# Reworking a nanobody against a RimJ/RimL acetyltransferase

The target is a RimJ/RimL family protein N-acetyltransferase from Actinomycetes.

Target sequence: MSVFAQAVHALLDVVRSRAVTWGCRRLYLTSEPDNTAAHSAWTNLGFTNVPGDHNVNGVSVITDFKGPDKSRAVYELIIK

Starting nanobody, numbered sequentially like the target: QVQLVESGGGLVQPGGSLRLSCAASGSVSSIFTMGWYRQAPGEQRESVASMFSDGSTSYADSVKGRFTISRDNAKNTVALQMNSLKPEDTAVYYCHALVYESGSFIRYWGQGTQVTVSS

A model of the two together, with the target as the first chain:
């Protein structure tokens, strides 16, 4: 595991801990539709790609999620 | 289930103004985004303006500075104030809601209201 990947895991662990303290149940992230690297990174960290209305390179995408011509892939992590 | 009812369309001269309104009912607590799309004959439906749950807005480049989306959260209503109208704005305007349900986002549409900009 790279130093970068270790740092990302550590930061996510801190965010999860703070979310539990605050009673938050879900974390959401977005990325550009064709960013397959972001897709791999988020899913490896336990995020699920939220189903949208079309696919780009195997990634589920929500059309105009951030407004006109701003489609996004959306990812969700459920906090236990 | 969300139901959307639009109103306010009509015929107007170039340079005129119209105000569209859309009221949402049903499972409104799950609405993530409300906004407006339009479709002219022979063209694809396009997003015009969006109002997000945090109150922020986004506009298509073709309408920036002329159209303003606003929201009344107590009534689950969004409005589109359309100023400086051009013939190119002629279209059926659809109210739209993006709703988070059962782990996914679902789109709901109104029946549409005709806007015609002509001399």
């Amino acid at each position: 595991m790279s130093v970068f990947a270790q740092a990302v895991h550590a930061l996510l662990d801190v965010v999860r801990s703070r979310a539990v303290t605050w009673g938050c149940r879900r974390l959401y992230l977005t990325s550009e539709p064709d960013n397959t690297a972001a897709h791999s990174a988020w899913t490896n960290l336990g995020f699920t790609n939220v189903p949208g209305d079309h696919n780009v390179n195997g990634v589920s995408v929500i059309t105009d999620f951030k407004g006109p011509d701003k489609s996004r892939a959306v990812y969700e992590l459920i906090i236990k | 289930q969300v139901q959307l009812v639009e109103s306010g369309g009509g015929l107007v001269q170039p340079g005129g103004s119209l105000r569209l309104s859309c009221a949402a009912s049903g499972s409104v607590s799950s609405i993530f985004t409300m906004g407006w799309y339009r479709q002219a004959p022979g063209e694809q439906r396009e997003s015009v303006a969006s109002m997000f749950s945090d109150g922020s807005t986004s506009y298509a480049d073709s309408v920036k500075g002329r159209f303003t989306i606003s929201r009344d959260n107590a009534k689950n209503t969004v409005a589109l104030q359309m100023n400086s109208l051009k013939p190119e704005d002629t279209a059926v305007y659809y109210c739209h809601a993006l709703v988070y349900e059962s782990g996914s986002f679902i789109r709901y549409w109104g029946q549409g209201t005709q806007v015609t900009v002509s001399s």

All structures and binding outcomes here are computed, not measured.

## Mutant 1

Binder Tyr59, grazing target Pro68, becomes Ile, and CDR3 Tyr100, hydrogen-bonded to target Glu76, becomes Phe. Introducing these substitutions keeps predicted affinity about level, and the starting design remains the template, the best design so far. Ile59 still grazes Pro68, while Phe100 rests against target Tyr28, perhaps offsetting the lost hydrogen bond.

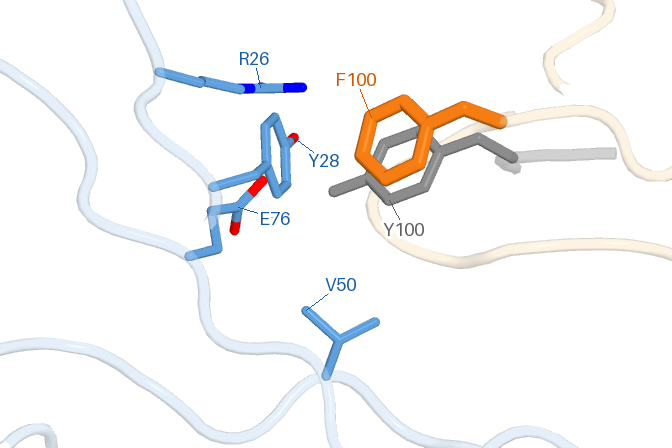
Tyr100 to Phe near target Tyr28 and Glu76, with the old side chain gray, the new one orange and target residues blue. These views use one predicted model apiece and draw its polar contacts as dashes; the text goes by what most predictions agree on, which may be fewer bonds.

## Mutant 2

The binder is altered by Tyr59 to Met, Leu98 to Val, Gly103 to Val and Phe105 to Arg. In CDR3, Leu98 contacts target Phe65, Gly103 skims target Val50 and Pro51, and Phe105 lies against target Val50, Ile62 and Phe65. The modelled grip is greatly loosened, with no reliable pose. Placing a charge on that hydrophobic patch is one plausible cause.

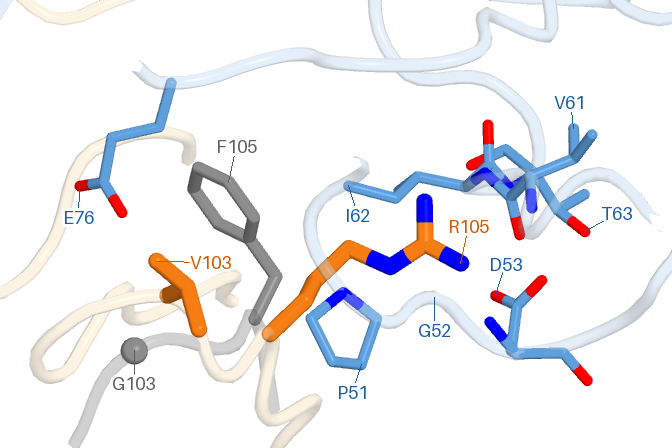
Phe105 to Arg and Gly103 to Val, overlaid on the template's pose near target Pro51, Ile62 and Glu76.

## Mutant 3

Tyr100 to Phe, removing the bond to target Glu76, is paired with Phe105 to Trp on the hydrophobic patch. This variant roughly keeps its predicted affinity and is not adopted. Phe100 again meets target Tyr28. Trp105 holds target Ile62 and Phe65 but loses Val50, and binder Ser104 leaves target Pro51. A larger ring appears tolerable here.

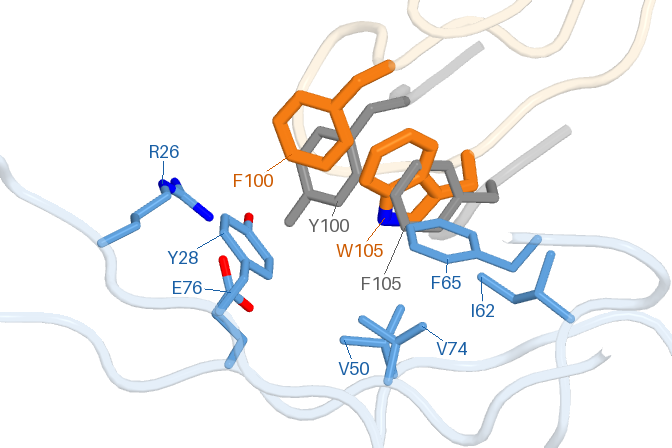
Phe105 to Trp and Tyr100 to Phe, with target Tyr28, Ile62 and Phe65.

## Mutant 4

Tyr100 to Gln and Phe105 to Glu replace the rings facing target Glu76 and the hydrophobic patch. Predicted binding is far worse than the template's, and the pose is uncertain. Burying a carboxylate among nonpolar side chains is probably costly, though Gln100 may contribute.

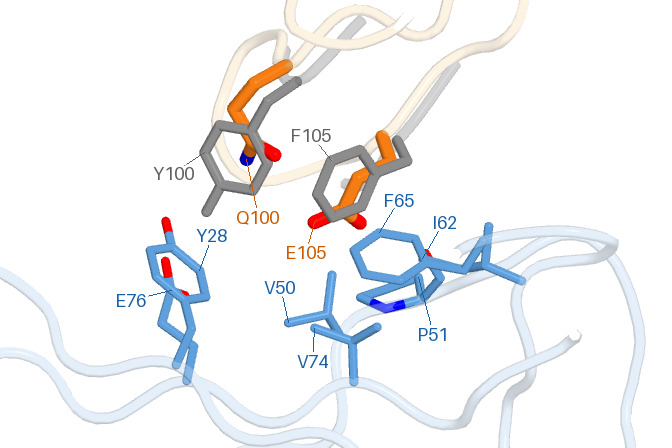
Phe105 to Glu and Tyr100 to Gln, overlaid on the template's pose near target Ile62, Phe65 and Glu76.

## Mutant 5

Tyr59, beside target Pro68, becomes Trp, and Phe105, on the patch, becomes Pro. The model suggests that affinity ends up much lower, and it finds no convincing pose. Proline offers less surface and constrains the backbone, which could disturb CDR3.

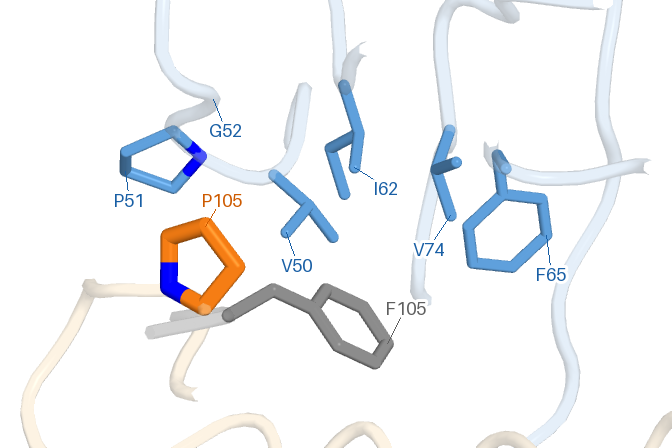
Phe105 to Pro, with target Val50, Ile62 and Phe65.

## Mutant 6

Ser58 to Val and Tyr59 to Met change CDR2 residues brushing the target loop around Pro68. They accompany Phe105 to Trp on the patch and Arg107 to Leu. Arg107 forms a salt bridge with target Asp53 and a hydrogen bond to the backbone of target Thr63. The combination seems to diminish predicted affinity sharply, leaving no dependable pose. Since Trp105 was tolerated earlier, losing Arg107's polar bonds is a likelier cause.

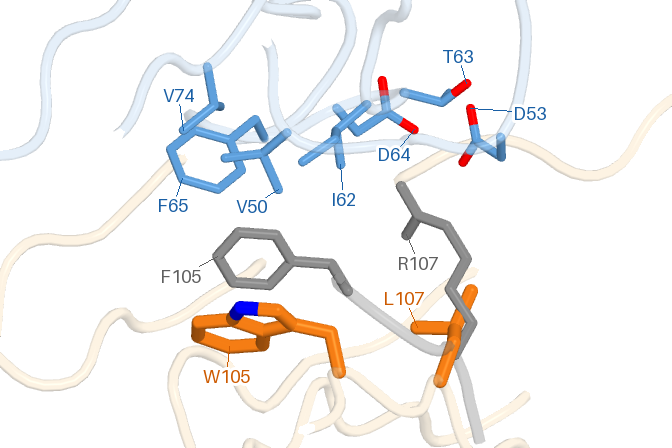
Phe105 to Trp and Arg107 to Leu, overlaid on the template's pose near target Asp53, Thr63 and Phe65.

## Mutant 7

Gly103, skimming target Val50 and Pro51, and Ser104, resting on Pro51, both become Arg. Introducing the pair raises predicted affinity, and this mutant becomes the template. Arg103 forms a salt bridge with target Glu76 and leans on target Ile78, while Arg104 keeps the Pro51 contact. Arginine's long, charged side chain plausibly reaches partners that glycine cannot.

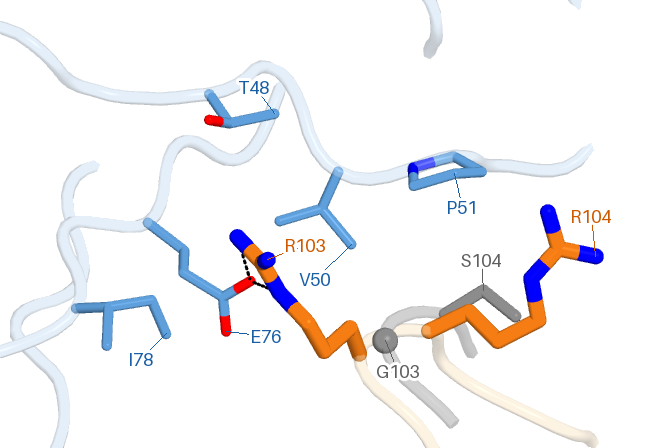
Gly103 to Arg and Ser104 to Arg, with target Pro51, Glu76 and Ile78.

## Mutant 8

The binder is altered by Phe52 to His, Tyr100 to His, Arg103 to Gly and Arg104 to Glu. Phe52, in CDR2, lies against target Lys66. Tyr100 now bonds to target Arg26 and Glu76, and the arginines hold their contacts with Glu76, Ile78 and Pro51. The computed grip is loosened. His52 retains Lys66 and His100 bonds to target Tyr28 and Glu76, but Gly103 and Glu104 make only glancing contact. The missing salt bridge probably matters.

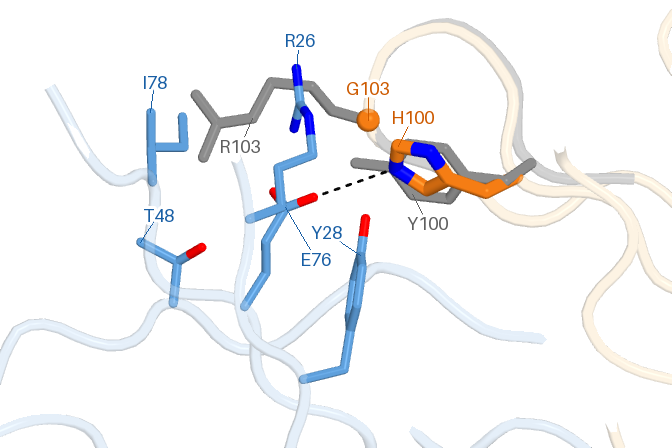
Tyr100 to His and Arg103 to Gly, with target Arg26, Tyr28 and Glu76.

## Mutant 9

Leu98, against target Phe65, becomes Ser, and Arg103, paired with target Glu76, becomes Asn. This variant loses a great deal of predicted affinity and has no trustworthy pose. Removing Arg103 was less damaging in mutant 8, which points toward lost hydrophobic packing at position 98.

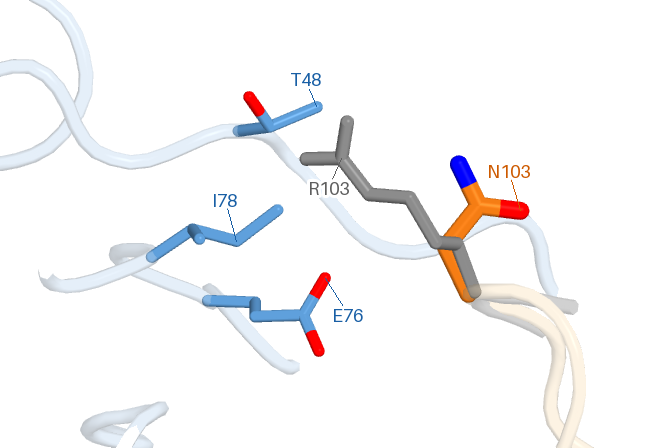
Arg103 to Asn, with target Glu76 and Ile78.

## Mutant 10

Ser102, which has no steady partner, becomes Arg, while Arg103, on target Glu76 and Ile78, reverts to Gly. Predicted binding is worse than the template's. Arg102 finds no partner either, and Gly103 only skims target Val50 and Pro51. Net charge is unchanged, so the arginine's placement appears to be what counts.

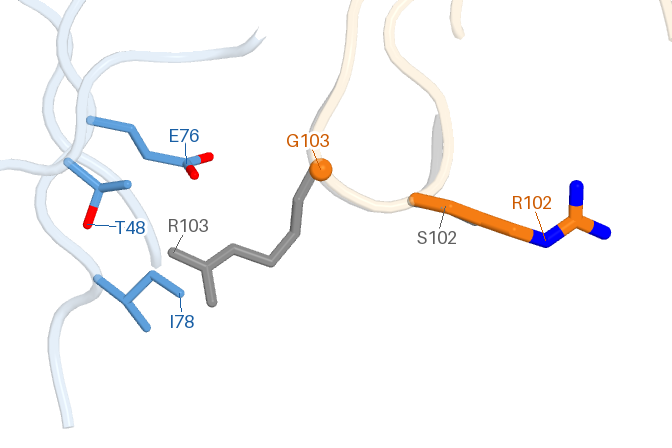
Arg103 to Gly and Ser102 to Arg, with target Glu76 and Ile78.

## Mutant 11

This mutant combines Phe32 to Tyr in CDR1, Ser58 to Tyr, Leu98 to Lys and Tyr100 to Val. Phe32 and Leu98 contact target Phe65, Ser58 brushes the adjoining loop, and Tyr100 bonds to target Arg26 and Glu76. The model suggests much lower affinity, without a settled pose. A charge beside Phe65 and the loss of Tyr100's bonds are both plausible causes.

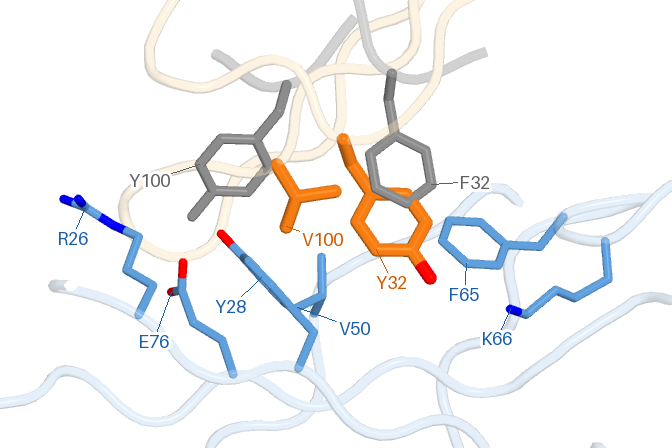
Tyr100 to Val and Phe32 to Tyr, with target Arg26, Phe65 and Glu76.

## Mutant 12

Phe32, on target Phe65, becomes Tyr, and Phe52, on target Lys66, becomes His. Together they seem to enhance predicted affinity, and this mutant becomes the template. Tyr32 hydrogen-bonds to target Arg26 and meets target Tyr28, while His52 contacts both Phe65 and Lys66.

Binder Thr33 gains a bond to Phe65's backbone, binder Asp54 pairs with Lys66, and binder Ser58 reaches target Lys70. Binder Ser47 and Arg104 lose their packing against target Asp64 and Pro51, respectively. More polar rings may suit this partly charged surface, though neither substitution is tested alone.

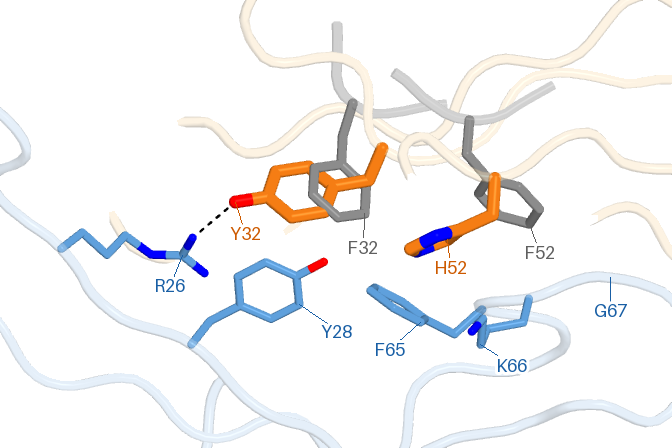
Phe52 to His and Phe32 to Tyr, with target Arg26, Tyr28, Phe65 and Lys66.

## Mutant 13

The substitutions are Tyr32 to Trp, His52 to Arg, Ser53 to Thr and Arg103 to Phe. Tyr32 and His52 hold the contacts just described, Ser53 grazes target Tyr28, and Arg103 pairs with target Glu76. Introducing all four lowers predicted affinity. Trp32 rests on target Tyr28 and Phe65, Arg52 bonds to target Lys66's backbone, and Thr53 has no steady partner. Phe103 cannot form the salt bridge, and the new contacts of binder Thr33, Asp54 and Ser58 vanish, which together may explain the decline.

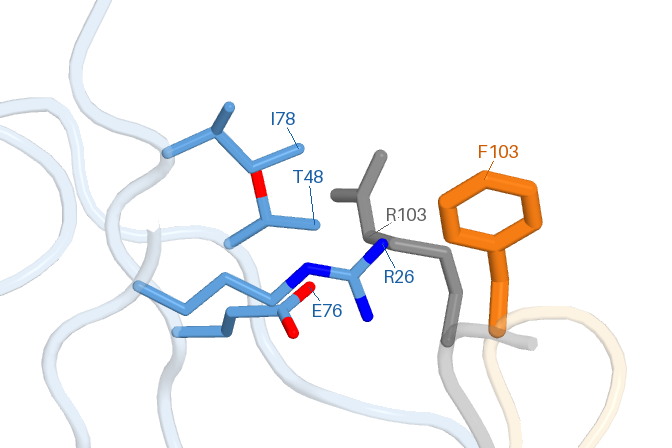
Arg103 to Phe, with target Arg26, Glu76 and Ile78.

## Mutant 14

The binder is altered by Tyr32 to Leu and Phe105 to Val. Tyr32 engages target Arg26 and Tyr28, and Phe105 covers target Val50, Ile62, Phe65 and Val74. The modelled grip is greatly loosened. Leu32 touches Phe65 but loses the Arg26 bond, and Val105 reaches only Ile62. Hydrophobicity alone seems insufficient without the size to span the patch.

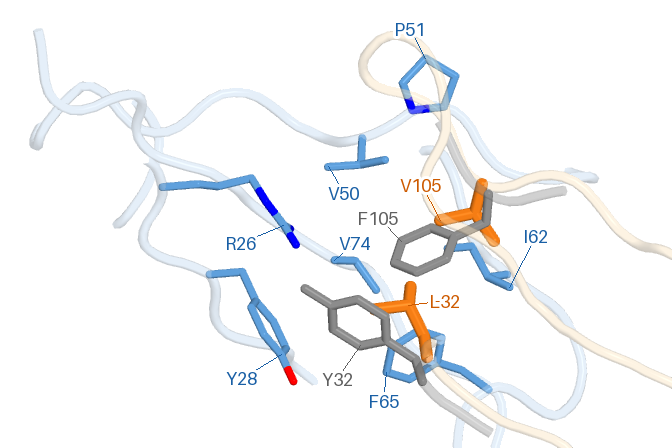
Phe105 to Val and Tyr32 to Leu, with target Arg26, Val50, Ile62 and Phe65.

## Mutant 15

Val28 to Thr, Thr33 to Met, Ser58 to Ala and Phe105 to Tyr come together. Val28 has no steady partner, Thr33 and Ser58 bond to the backbone of target Phe65 and Lys66 respectively, and Phe105 covers the patch. This variant gains predicted affinity and becomes the template.

Tyr105 keeps target Val50, Ile62 and Phe65 and adds a hydrogen bond to target Arg26. Thr28 remains unengaged, and Met33 and Ala58 touch only lightly. Binder Tyr32 leaves target Arg26 and Tyr28, and both it and binder His52 now bond to Phe65's backbone. The added hydroxyl is an appealing explanation, but this rearrangement could matter as much.

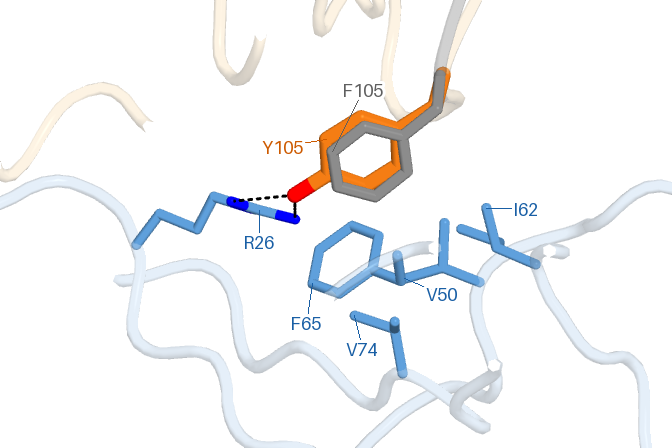
Phe105 to Tyr, with target Arg26, Val50, Ile62 and Phe65.

## Mutant 16

Tyr32, bonded to and resting on target Phe65, becomes Lys. Tyr100, bonded to target Arg26 and Glu76, becomes Phe. Predicted binding is far worse than the template's. Lys32 has no steady contact, Phe100 meets target Tyr28, binder Tyr105 loses its Arg26 bond, and binder Arg103 sits near the like-charged Arg26. Phe100 was tolerated earlier, so Lys32 is the stronger suspect, although the hydroxyl at 100 may matter more in this template.

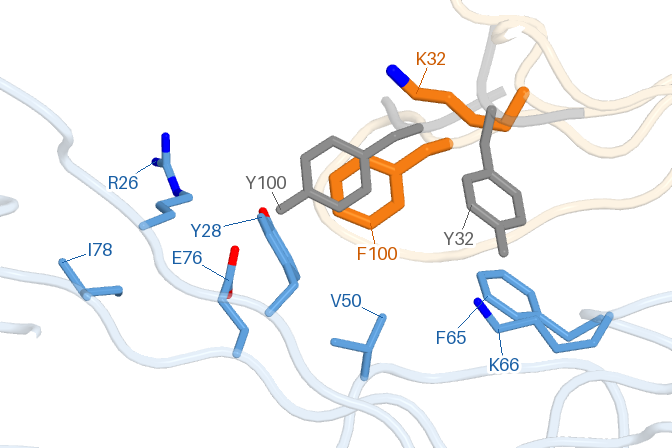
Tyr100 to Phe and Tyr32 to Lys, with target Arg26, Tyr28, Phe65 and Glu76.

## Mutant 17

Tyr100, linking target Arg26 and Glu76, becomes Asp, and Arg104, on target Pro51, becomes Trp. The model suggests lower affinity than before. Asp100 forms a salt bridge with Arg26, while Trp104 only skims target Val50. Binder Arg103 exchanges its Glu76 salt bridge for a backbone hydrogen bond and leaves target Ile78, and binder Tyr105 loses Arg26. The new ion pair apparently fails to repay these losses.

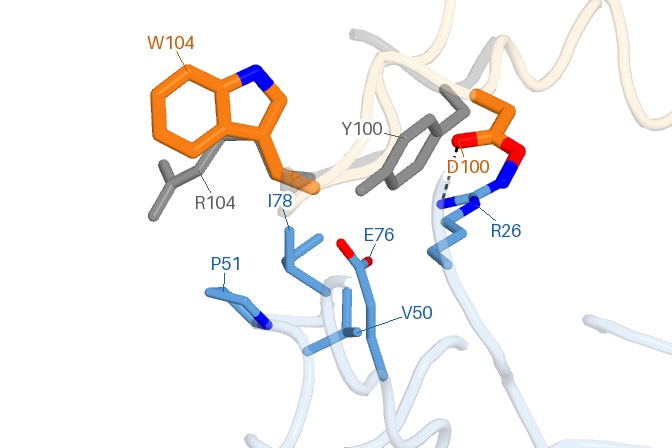
Tyr100 to Asp and Arg104 to Trp, with target Arg26, Pro51 and Glu76.

## Mutant 18

Tyr59, grazing target Pro68, becomes Asp, and Arg107, bonded to target Asp53 and Thr63, becomes Met. The pair seems to diminish predicted affinity severely. The binder adopts a different pose, with Met107 against target Phe65 and Asp59 unengaged. As in mutant 6, this suggests that Arg107 helps orient the nanobody, although position 59 changes in both.

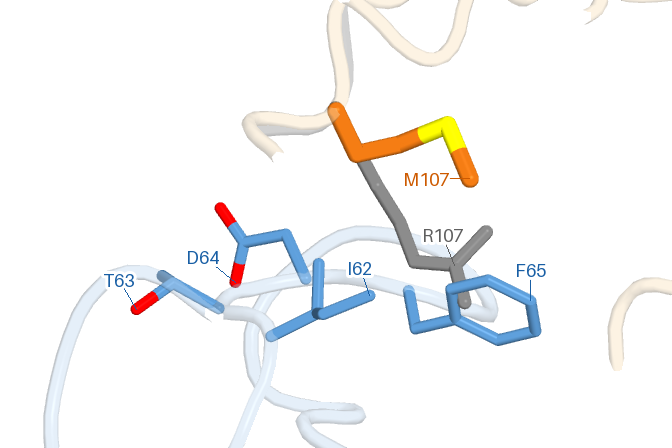
Arg107 to Met, with the template overlaid on the new pose near target Thr63, Asp64 and Phe65.

## The resulting design

Mutant 15, which carries forward the substitutions of mutants 7 and 12, is the best overall. It is predicted to bind far better than the starting nanobody, with a confidently modelled interface.

Its sequence: QVQLVESGGGLVQPGGSLRLSCAASGSTSSIYMMGWYRQAPGEQRESVASMHSDGSTAYADSVKGRFTISRDNAKNTVALQMNSLKPEDTAVYYCHALVYESRRYIRYWGQGTQVTVSS

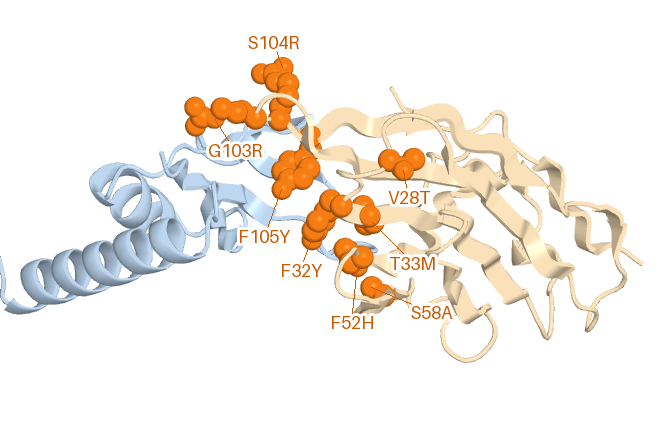
The whole final complex, with the target pale blue, the binder pale orange and side chains that differ from the start as orange spheres.

## What this target wants

The predictions favor a large aromatic residue at binder position 105, covering target Val50, Ile62 and Phe65, with Tyr also reaching target Arg26. They favor Leu98 beside Phe65, and polar rings, Tyr32 and His52, that bond to its backbone.

Around this core, they favor binder Arg103 paired with target Glu76, Arg107 holding target Asp53 and Thr63, and an aromatic at 100, where Tyr links Arg26 and Glu76. Binder Arg104 rests on target Pro51, while framework Tyr37, Ser47 and Ala60, never varied, meet target Asp64 and Pro68.

Because substitutions always come in groups, individual roles remain inferences. With that caution, the predictions argue against charged or smaller side chains at 32, 98 and 105, and against removing the arginine at 103 or 107.